# Editing a nanobody against an XRE-family transcriptional regulator

The target is a transcriptional regulator with an XRE-family helix-turn-helix domain. The site is mostly helical, with leucine, phenylalanine and methionine side chains lying among polar and charged ones.

Target sequence: MRPRNNAAMQRYREEYHRCCGDLVRQLRTEKGWSLADFSRETGISVPWLRKFEENRLTTNYSMRLQMQMVQALGFGVMEIHQFYKRVDEMTETSVGPPPWLINNKKERTSKMGGSDRGSS

Starting nanobody: QVQLQESGGGLVQSGGSLRLSCAASRNILLLYELGWYRQAPGNQRELVASITFGGDTKYVDSVKGRFTISRDIAENTVYLQMNSLNPEDTAVYYCKGNLDLSRFNYDYWGKGTQVTVSS

This is the structural model for those sequences.
Amino acid sequence: MRPRNNAAMQRYREEYHRCCGDLVRQLRTEKGWSLADFSRETGISVPWLRKFEENRLTTNYSMRLQMQMVQALGFGVMEIHQFYKRVDEMTETSVGPPPWLINNKKERTSKMGGSDRGSS
Amino acid sequence: QVQLQESGGGLVQSGGSLRLSCAASRNILLLYELGWYRQAPGNQRELVASITFGGDTKYVDSVKGRFTISRDIAENTVYLQMNSLNPEDTAVYYCKGNLDLSRFNYDYWGKGTQVTVSS
């Protein structure tokens, strides 16, 4: 039973999307693009792009749509991981590490072992 | 598009303290590194202190132990606490931020704030 992580996971997820929207907006504006320009480059509507950048989307959206935006900004196959890594770093600095990475699983494994398999 | 606005400069006596603030118009986490530079008349602009995105700090030797850089992420602000000031600290202090991500590398500068330390 892990219901206590729902609120922490939701807070991390909400901040992740806020950071992602902030970064997309910043890179778009540094390219000199209006939202209309971005819409032409991606095929995504201006209202949708505005809501994404402002973290006002209320429904799930496909990873394909998100990747279209990021690729249009100039993150090809070799660079797209750098974009998402930066969003993770922004999020983690803002609200702390992902809740699923700081649970007590390691302590439970150490307690069960009884051997010197604990890593330093 | 990130705008940086300094405040907190002024006239202070030798041995005194000042705290400079730099407010960013957008999320400061967009910036890989934020810092303070200073320029006295007739000199080149020099780094004073910087803080990386992850919280690591750097200082020029002449201010170590006297100046402290910090930030408030929620307020999108970076600070420079300046203690034990002396007349050689007199300069215009500039806030600088750098967005460095993949092929993107942009610098943003504030307009500066005057710090004058009288003997």

All structures here come from a model, and every effect on binding is predicted by scoring those structures, not measured. Numbering is sequential along each chain and follows no antibody scheme.

At the start, the binder's CDR1 lies against target residues including D22, L23, Q26 and M90. CDR2 meets the target's E89 and M90, while CDR3 reaches from its Q26 and E30 across F75 to R86. Each variant is made from the best design so far, the working design, and compared with it. All edits are in the binder.

## D100S

In CDR3, D100 hydrogen-bonds through its backbone to target R86. With serine there, predicted affinity rises, and D100S enters the working design. The backbone bond survives, and binder F53 gains contact with target T93. That bond evidently needs no acidic side chain, though the local contacts don't explain the gain.

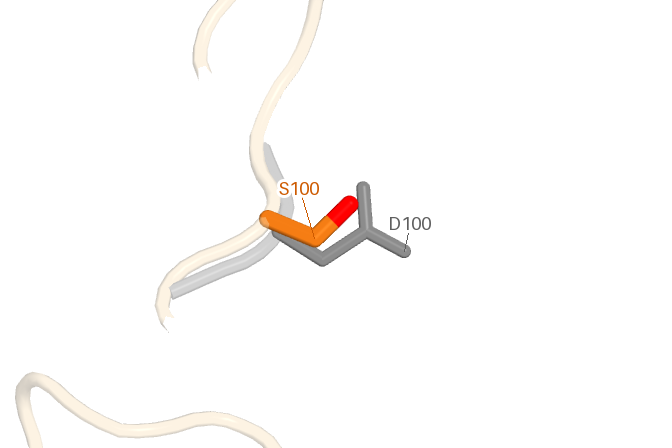
D100S in close-up, with the old side chain gray and the new one orange; target residues, blue in other views, are too distant to appear. In every panel, a dashed line is a polar contact in that particular model; the description keeps to bonds found in a majority of the models.

## L99F and Y108F

Both edits are in CDR3, where L99 rests on target Q26 and Y108 hydrogen-bonds to target Q26 and E30 while lying against E30. Predicted binding is far weaker, and the pair is dropped. The model cannot place this variant reliably. Either the added bulk or the missing hydroxyl could be responsible.

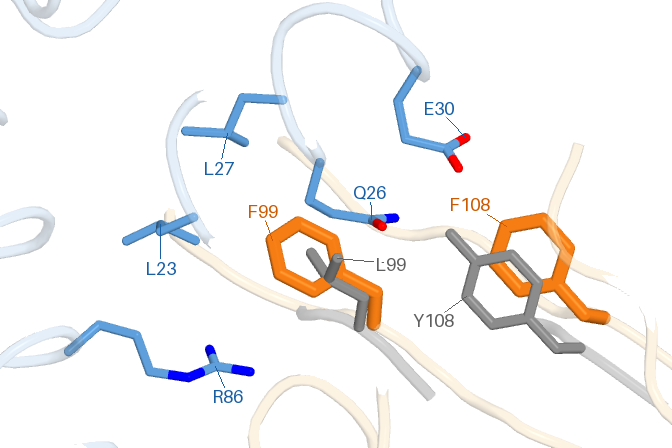
L99F and Y108F with target L23, Q26, L27, E30 and R86.

## L30I and L101D

L30 in CDR1 touches target D22, L23, Q26 and M90, and L101 in CDR3 sits among target L23, F75, Q82, F83 and R86. The variant ranks far worse and has no dependable pose. I suspect the charge placed among hydrophobic residues, but this pair cannot separate the two edits.

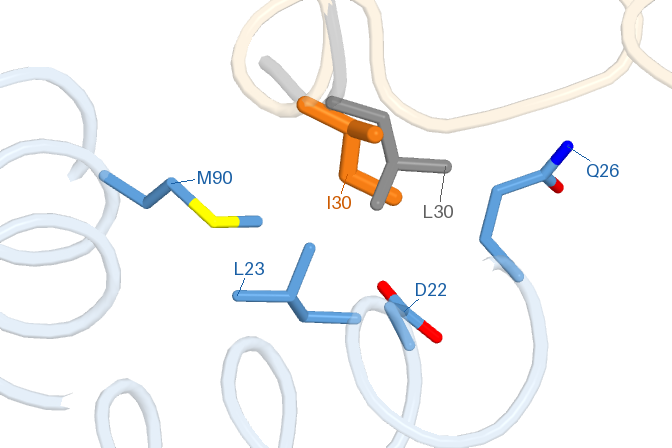
L30I laid onto the earlier pose, with target D22, L23, Q26 and M90.

## Y106F

Y106 in CDR3 leans on target E30, and this edit removes only its hydroxyl. Predicted affinity falls sharply. The pose shifts, leaving F106 just grazing E30. Binder R26 moves from target R25 into a salt bridge with E30, and binder L30 and L31 gain packing, but binder N27 loses its bond to target D22. The hydroxyl may help hold the original orientation, although it shows no hydrogen bond in the working design.

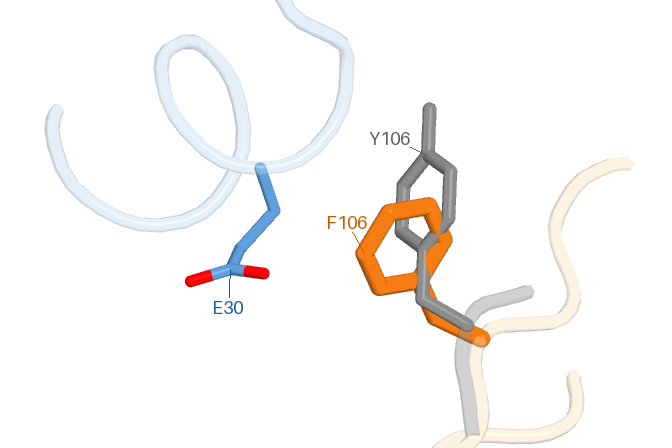
Y106F beside target E30, with the old binder laid onto the new pose.

## L29F

The CDR1 residue L29 lies across target M90, T93 and S94. With phenylalanine, the nanobody is predicted to bind much worse, and its placement becomes uncertain. The side chain is still hydrophobic, so the likely problem is shape: a rigid ring may not fit where leucine does.

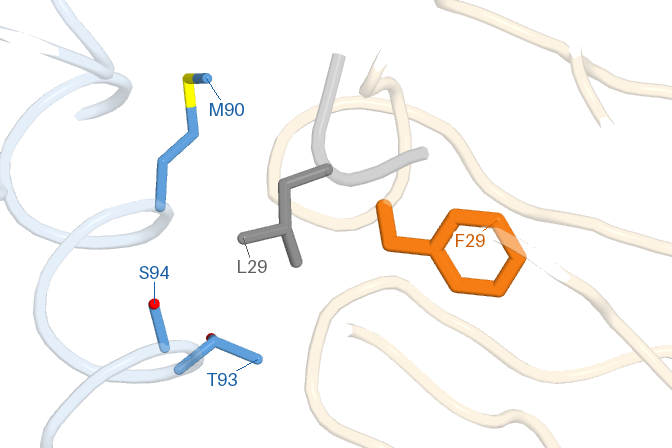
L29F laid onto the earlier pose, with target M90, T93 and S94.

## L29M and R103S

Here methionine replaces the same leucine on target M90, T93 and S94, and serine replaces CDR3's R103, which only brushes target G74 in the working design. The variant ranks far worse. M29 keeps M90 and T93 but loses S94, S103 has no lasting contact, and binder F53 leaves T93. Together with L29F, this suggests a preference for leucine's shape, though R103S may contribute.

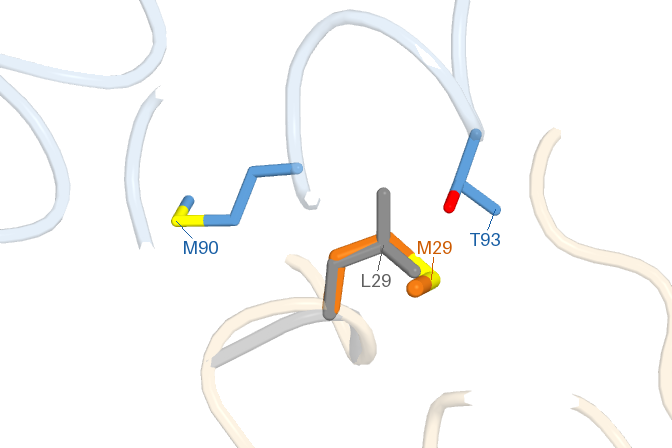
L29M with target M90 and T93, the old binder laid onto the new pose.

## Y108H

Histidine puts a smaller polar ring in place of Y108, which hydrogen-bonds to both target Q26 and E30. Predicted binding is much weaker. H108 holds on to E30 but loses Q26, and the pose shifts. Binder L30 and L31 gain contacts, while binder N27 parts from target D22 and binder L29 from target M90. Histidine is probably too short to serve both partners.

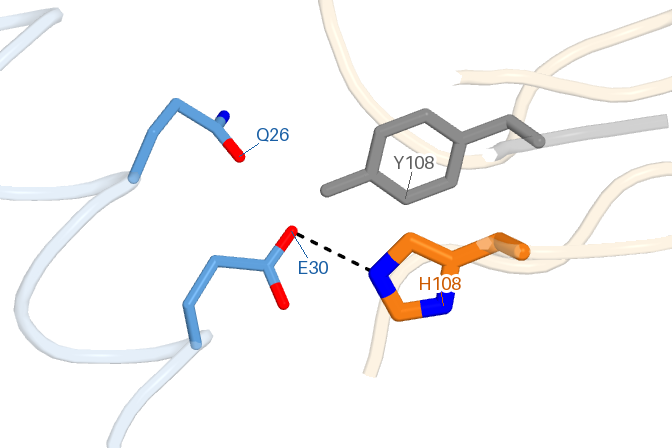
Y108H with target Q26 and E30.

## F53A and Y106Q

Two aromatic rings are replaced: F53 in CDR2, which covers target E89, M90 and T93, and Y106, against target E30. Predicted affinity falls steeply, and no trustworthy pose emerges. Lost packing at two separate parts of the site is a plausible cause, with neither edit singled out.

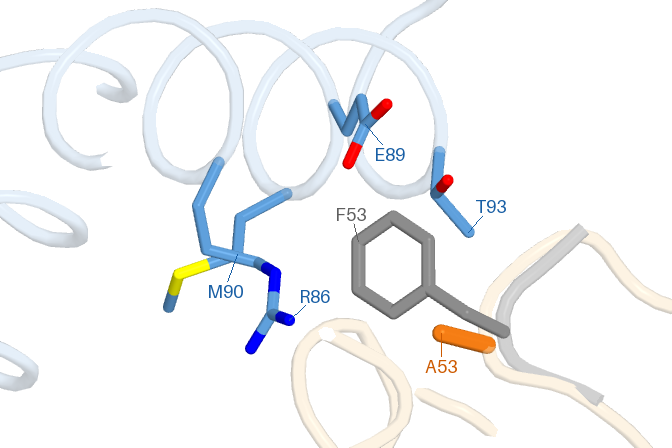
F53A laid onto the earlier pose, with target R86, E89, M90 and T93.

## L101D

This time aspartate alone replaces the leucine nestled among target L23, F75, Q82, F83 and R86. The variant ranks far worse, again without a reliable pose, so L101D suffices to explain the earlier result with L30I. Burying a carboxylate means stripping away its water, a cost that nearby R86 apparently cannot repay.

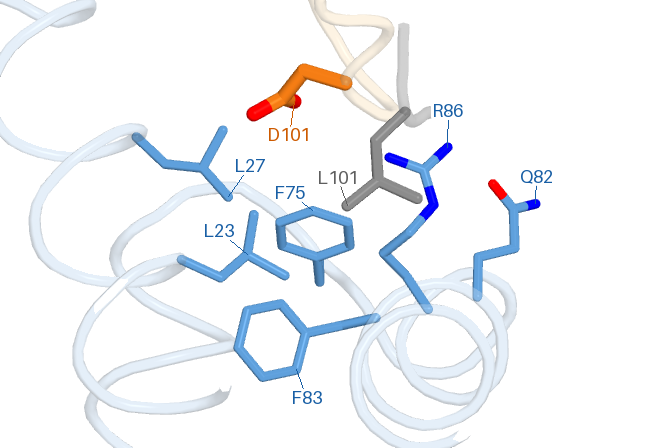
L101D laid onto the earlier pose, with target L23, L27, F75, Q82, F83 and R86.

## L99F

L99, resting on target Q26, now becomes phenylalanine with Y108 left intact. Predicted binding is stronger, and L99F joins D100S in the working design. The ring keeps Q26 and also reaches target L23 and L27, probably covering hydrophobic surface that leucine left unused. The earlier loss with this edit therefore points to Y108F, alone or in combination.

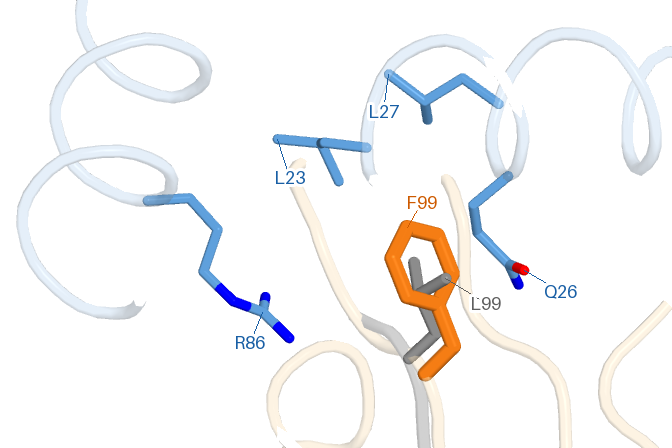
L99F with target L23, Q26, L27 and R86.

## G54R

G54 in CDR2 makes no consistent target contact, and arginine adds a long, positively charged side chain. The variant is predicted to bind far worse. R54 does form a salt bridge with target E89, and binder L30 and L31 gain packing, but binder L29 comes off target M90 and T93. The new ion pair seems to cost more in CDR1's fit than it returns.

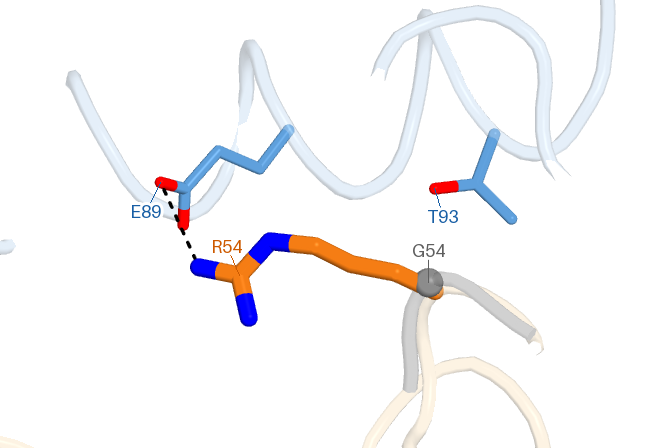
G54R with target E89 and T93, the old binder laid onto the new pose.

## N27F

In CDR1, N27 hydrogen-bonds to target D22. With phenylalanine, predicted affinity falls a long way, and the model finds no convincing arrangement. A bulky ring with no hydrogen-bond donor is presumably a poor neighbor for that carboxylate.

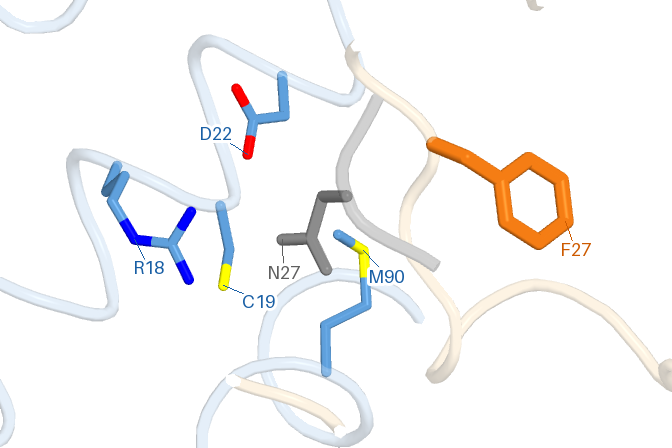
N27F laid onto the earlier pose, with target R18, C19, D22 and M90.

## F104L

F104 in CDR3 lies against target L27, K31 and F75. Leucine leaves predicted binding about the same, and the working design keeps phenylalanine. L104 retains only F75, and binder R103 loses the bond it currently makes to the backbone of target G74. The lost contacts appear to contribute little.

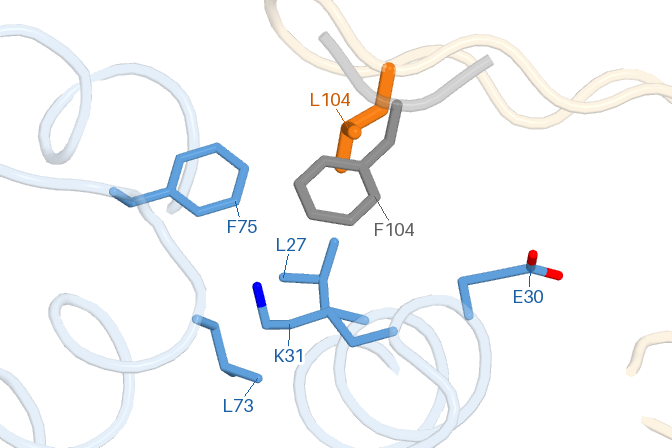
F104L with target L27, E30, K31, L73 and F75.

## Y108W

Tryptophan brings a larger ring to the spot where Y108 bonds to target Q26 and E30. This ranks far worse, with no well-defined pose. Phenylalanine, histidine and tryptophan all lack tyrosine's hydroxyl, so the simplest reading is that this position needs that group at that reach.

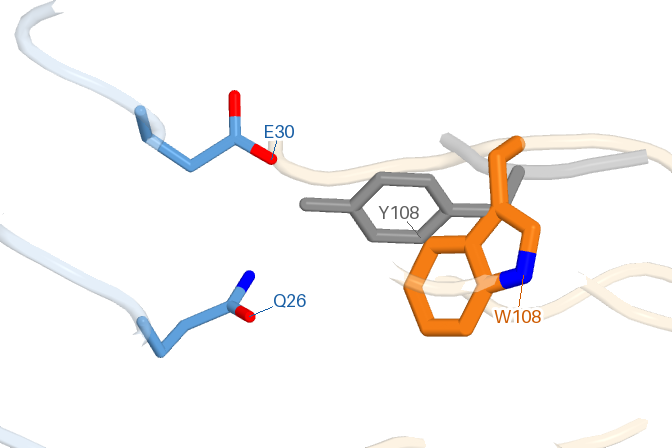
Y108W laid onto the earlier pose, with target Q26 and E30.

## Y32N and F53L

Y32 in CDR1 only skims target R86, while F53 covers target E89, M90 and T93. With both made smaller, predicted affinity rises, and the working design takes both edits. N32 still skims R86, and L53 keeps E89 and M90 but not T93. Binder Y106 gains a hydrogen bond to the backbone of target E30, while binder L30 loses a backbone bond to R86. Less bulk may let the loops settle better, but neither edit can be credited alone.

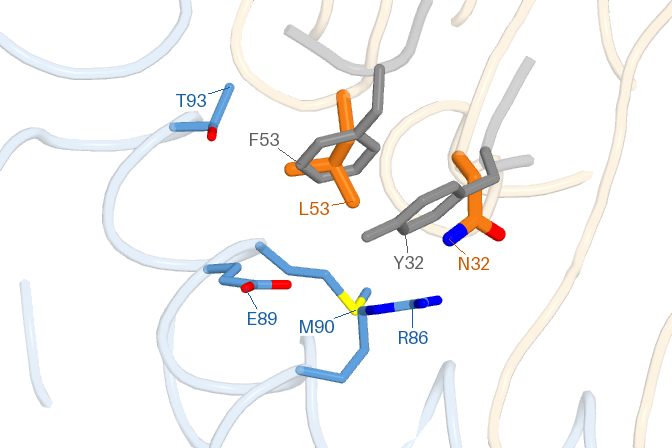
F53L and Y32N with target R86, E89, M90 and T93.

## S102T

S102 in CDR3 touches target F75, and threonine adds a methyl group. The variant ranks about level and is not kept. T102 reaches target Q82 as well as F75, but the extra contact is apparently too minor to matter.

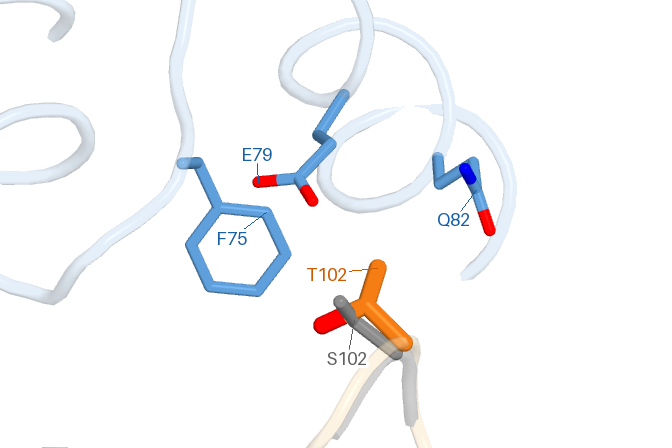
S102T with target F75, E79 and Q82.

## I51A and R103D

I51 in CDR2 has glancing contact with target D116 and S119, and R103 hydrogen-bonds to the backbone of target G74. Predicted affinity is essentially unchanged, so the working design stands. Neither new residue holds a target contact. Since even a charge reversal is tolerated here, R103 looks dispensable, making L29M the likelier cause of the loss in its pairing with R103S.

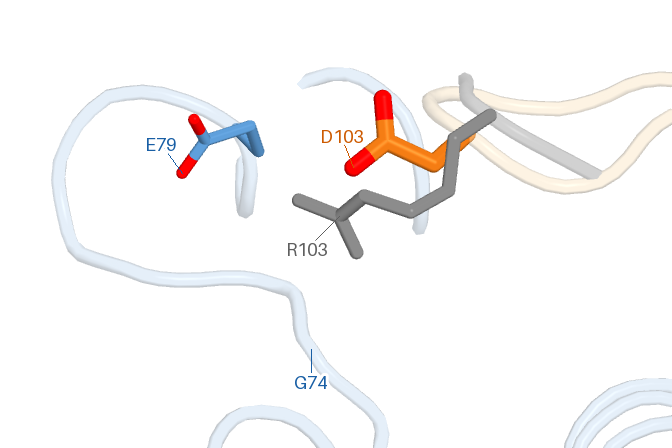
R103D with target G74 and E79.

## L30I and F104V

L30 contacts target D22, L23, Q26 and M90, and F104 contacts target L27, K31 and F75. With both replaced by beta-branched residues, the variant is predicted to bind about as well, and neither edit is carried forward. I30 keeps the same partners, whereas V104 scarcely reaches L27. This fits L101D having caused the earlier loss with L30I, and again suggests that position 104 needs no ring.

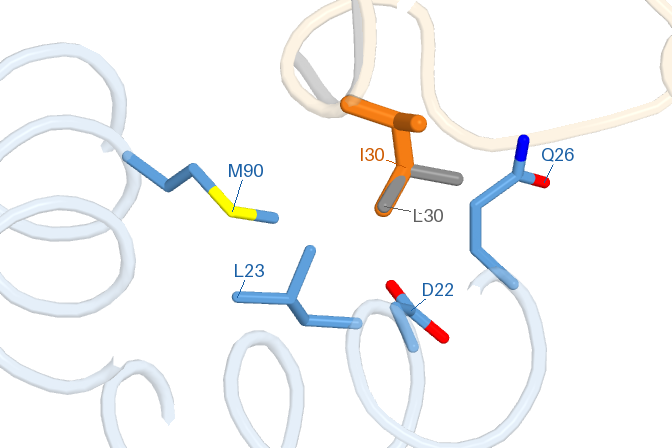
L30I with target D22, L23, Q26 and M90.

## R26K and L53F

Binder R26, in CDR1, hydrogen-bonds to target Q26 and sits near the like charge of target R25. It becomes lysine, while L53, on target E89 and M90, reverts to phenylalanine. Predicted binding is weaker, and the pair is dropped. Yet K26 bonds to target Q26 and T29 and is no longer close to R25, F53 regains target T93, and binder L30 and N32 gain bonds to target R86. These contacts don't explain the decline. A preference for leucine at 53 would fit, but R26K could equally be responsible.

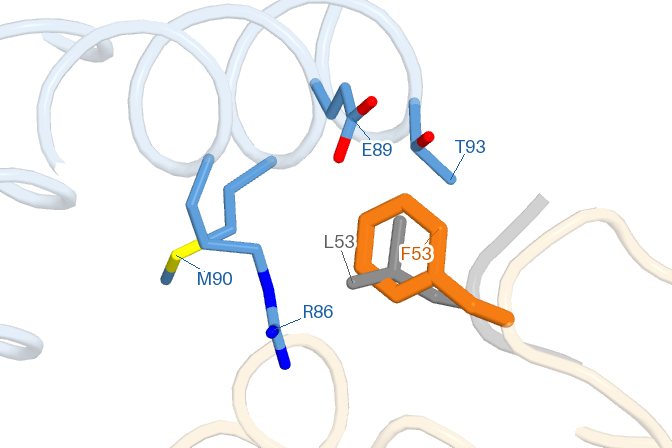
L53F with target R86, E89, M90 and T93.

## The design with Y32N, F53L, L99F and D100S

The best design carries these four edits. It ranks far better than the starting nanobody, and its interface is predicted with confidence.

Final sequence: QVQLQESGGGLVQSGGSLRLSCAASRNILLLNELGWYRQAPGNQRELVASITLGGDTKYVDSVKGRFTISRDIAENTVYLQMNSLNPEDTAVYYCKGNFSLSRFNYDYWGKGTQVTVSS

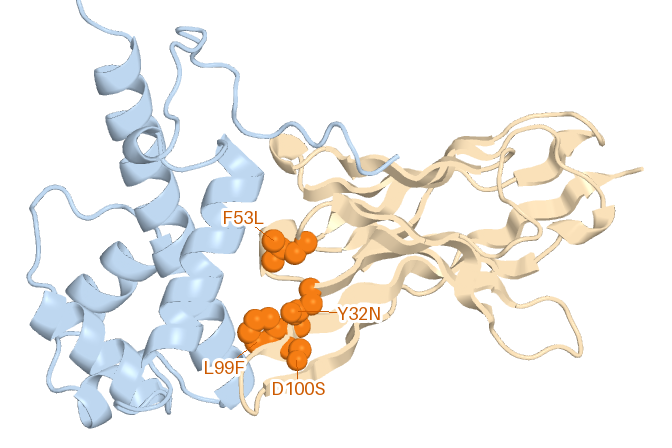
The whole final complex, with the target pale blue, the binder pale orange and the side chains changed by Y32N, F53L, L99F and D100S as orange spheres.

## What this target wants from a binder

The predictions favor a hydrophobic center, with phenylalanine at binder position 99 over target L23 and L27, and leucine at 101 against target L23 and F75. In CDR1 they favor leucine at 29, on target M90, T93 and S94, and accept leucine or isoleucine at 30.

Around that center, they favor specific polar groups on the binder: N27 for target D22, Y108 for target Q26 and E30, and Y106 beside E30. Serine is preferred to aspartate at 100, and the smaller N32 and L53 are favored as a pair. Binder positions 51, 102, 103 and 104 tolerate the replacements seen in the level-ranking variants.

For predicted affinity, the things to avoid are a negative charge at 101, a ring at 27 or 29, arginine at 54, and replacing either tyrosine at 106 or 108. An added contact is no guarantee: the variants that gain a salt bridge while pulling CDR1 off its original partners are predicted to bind far worse.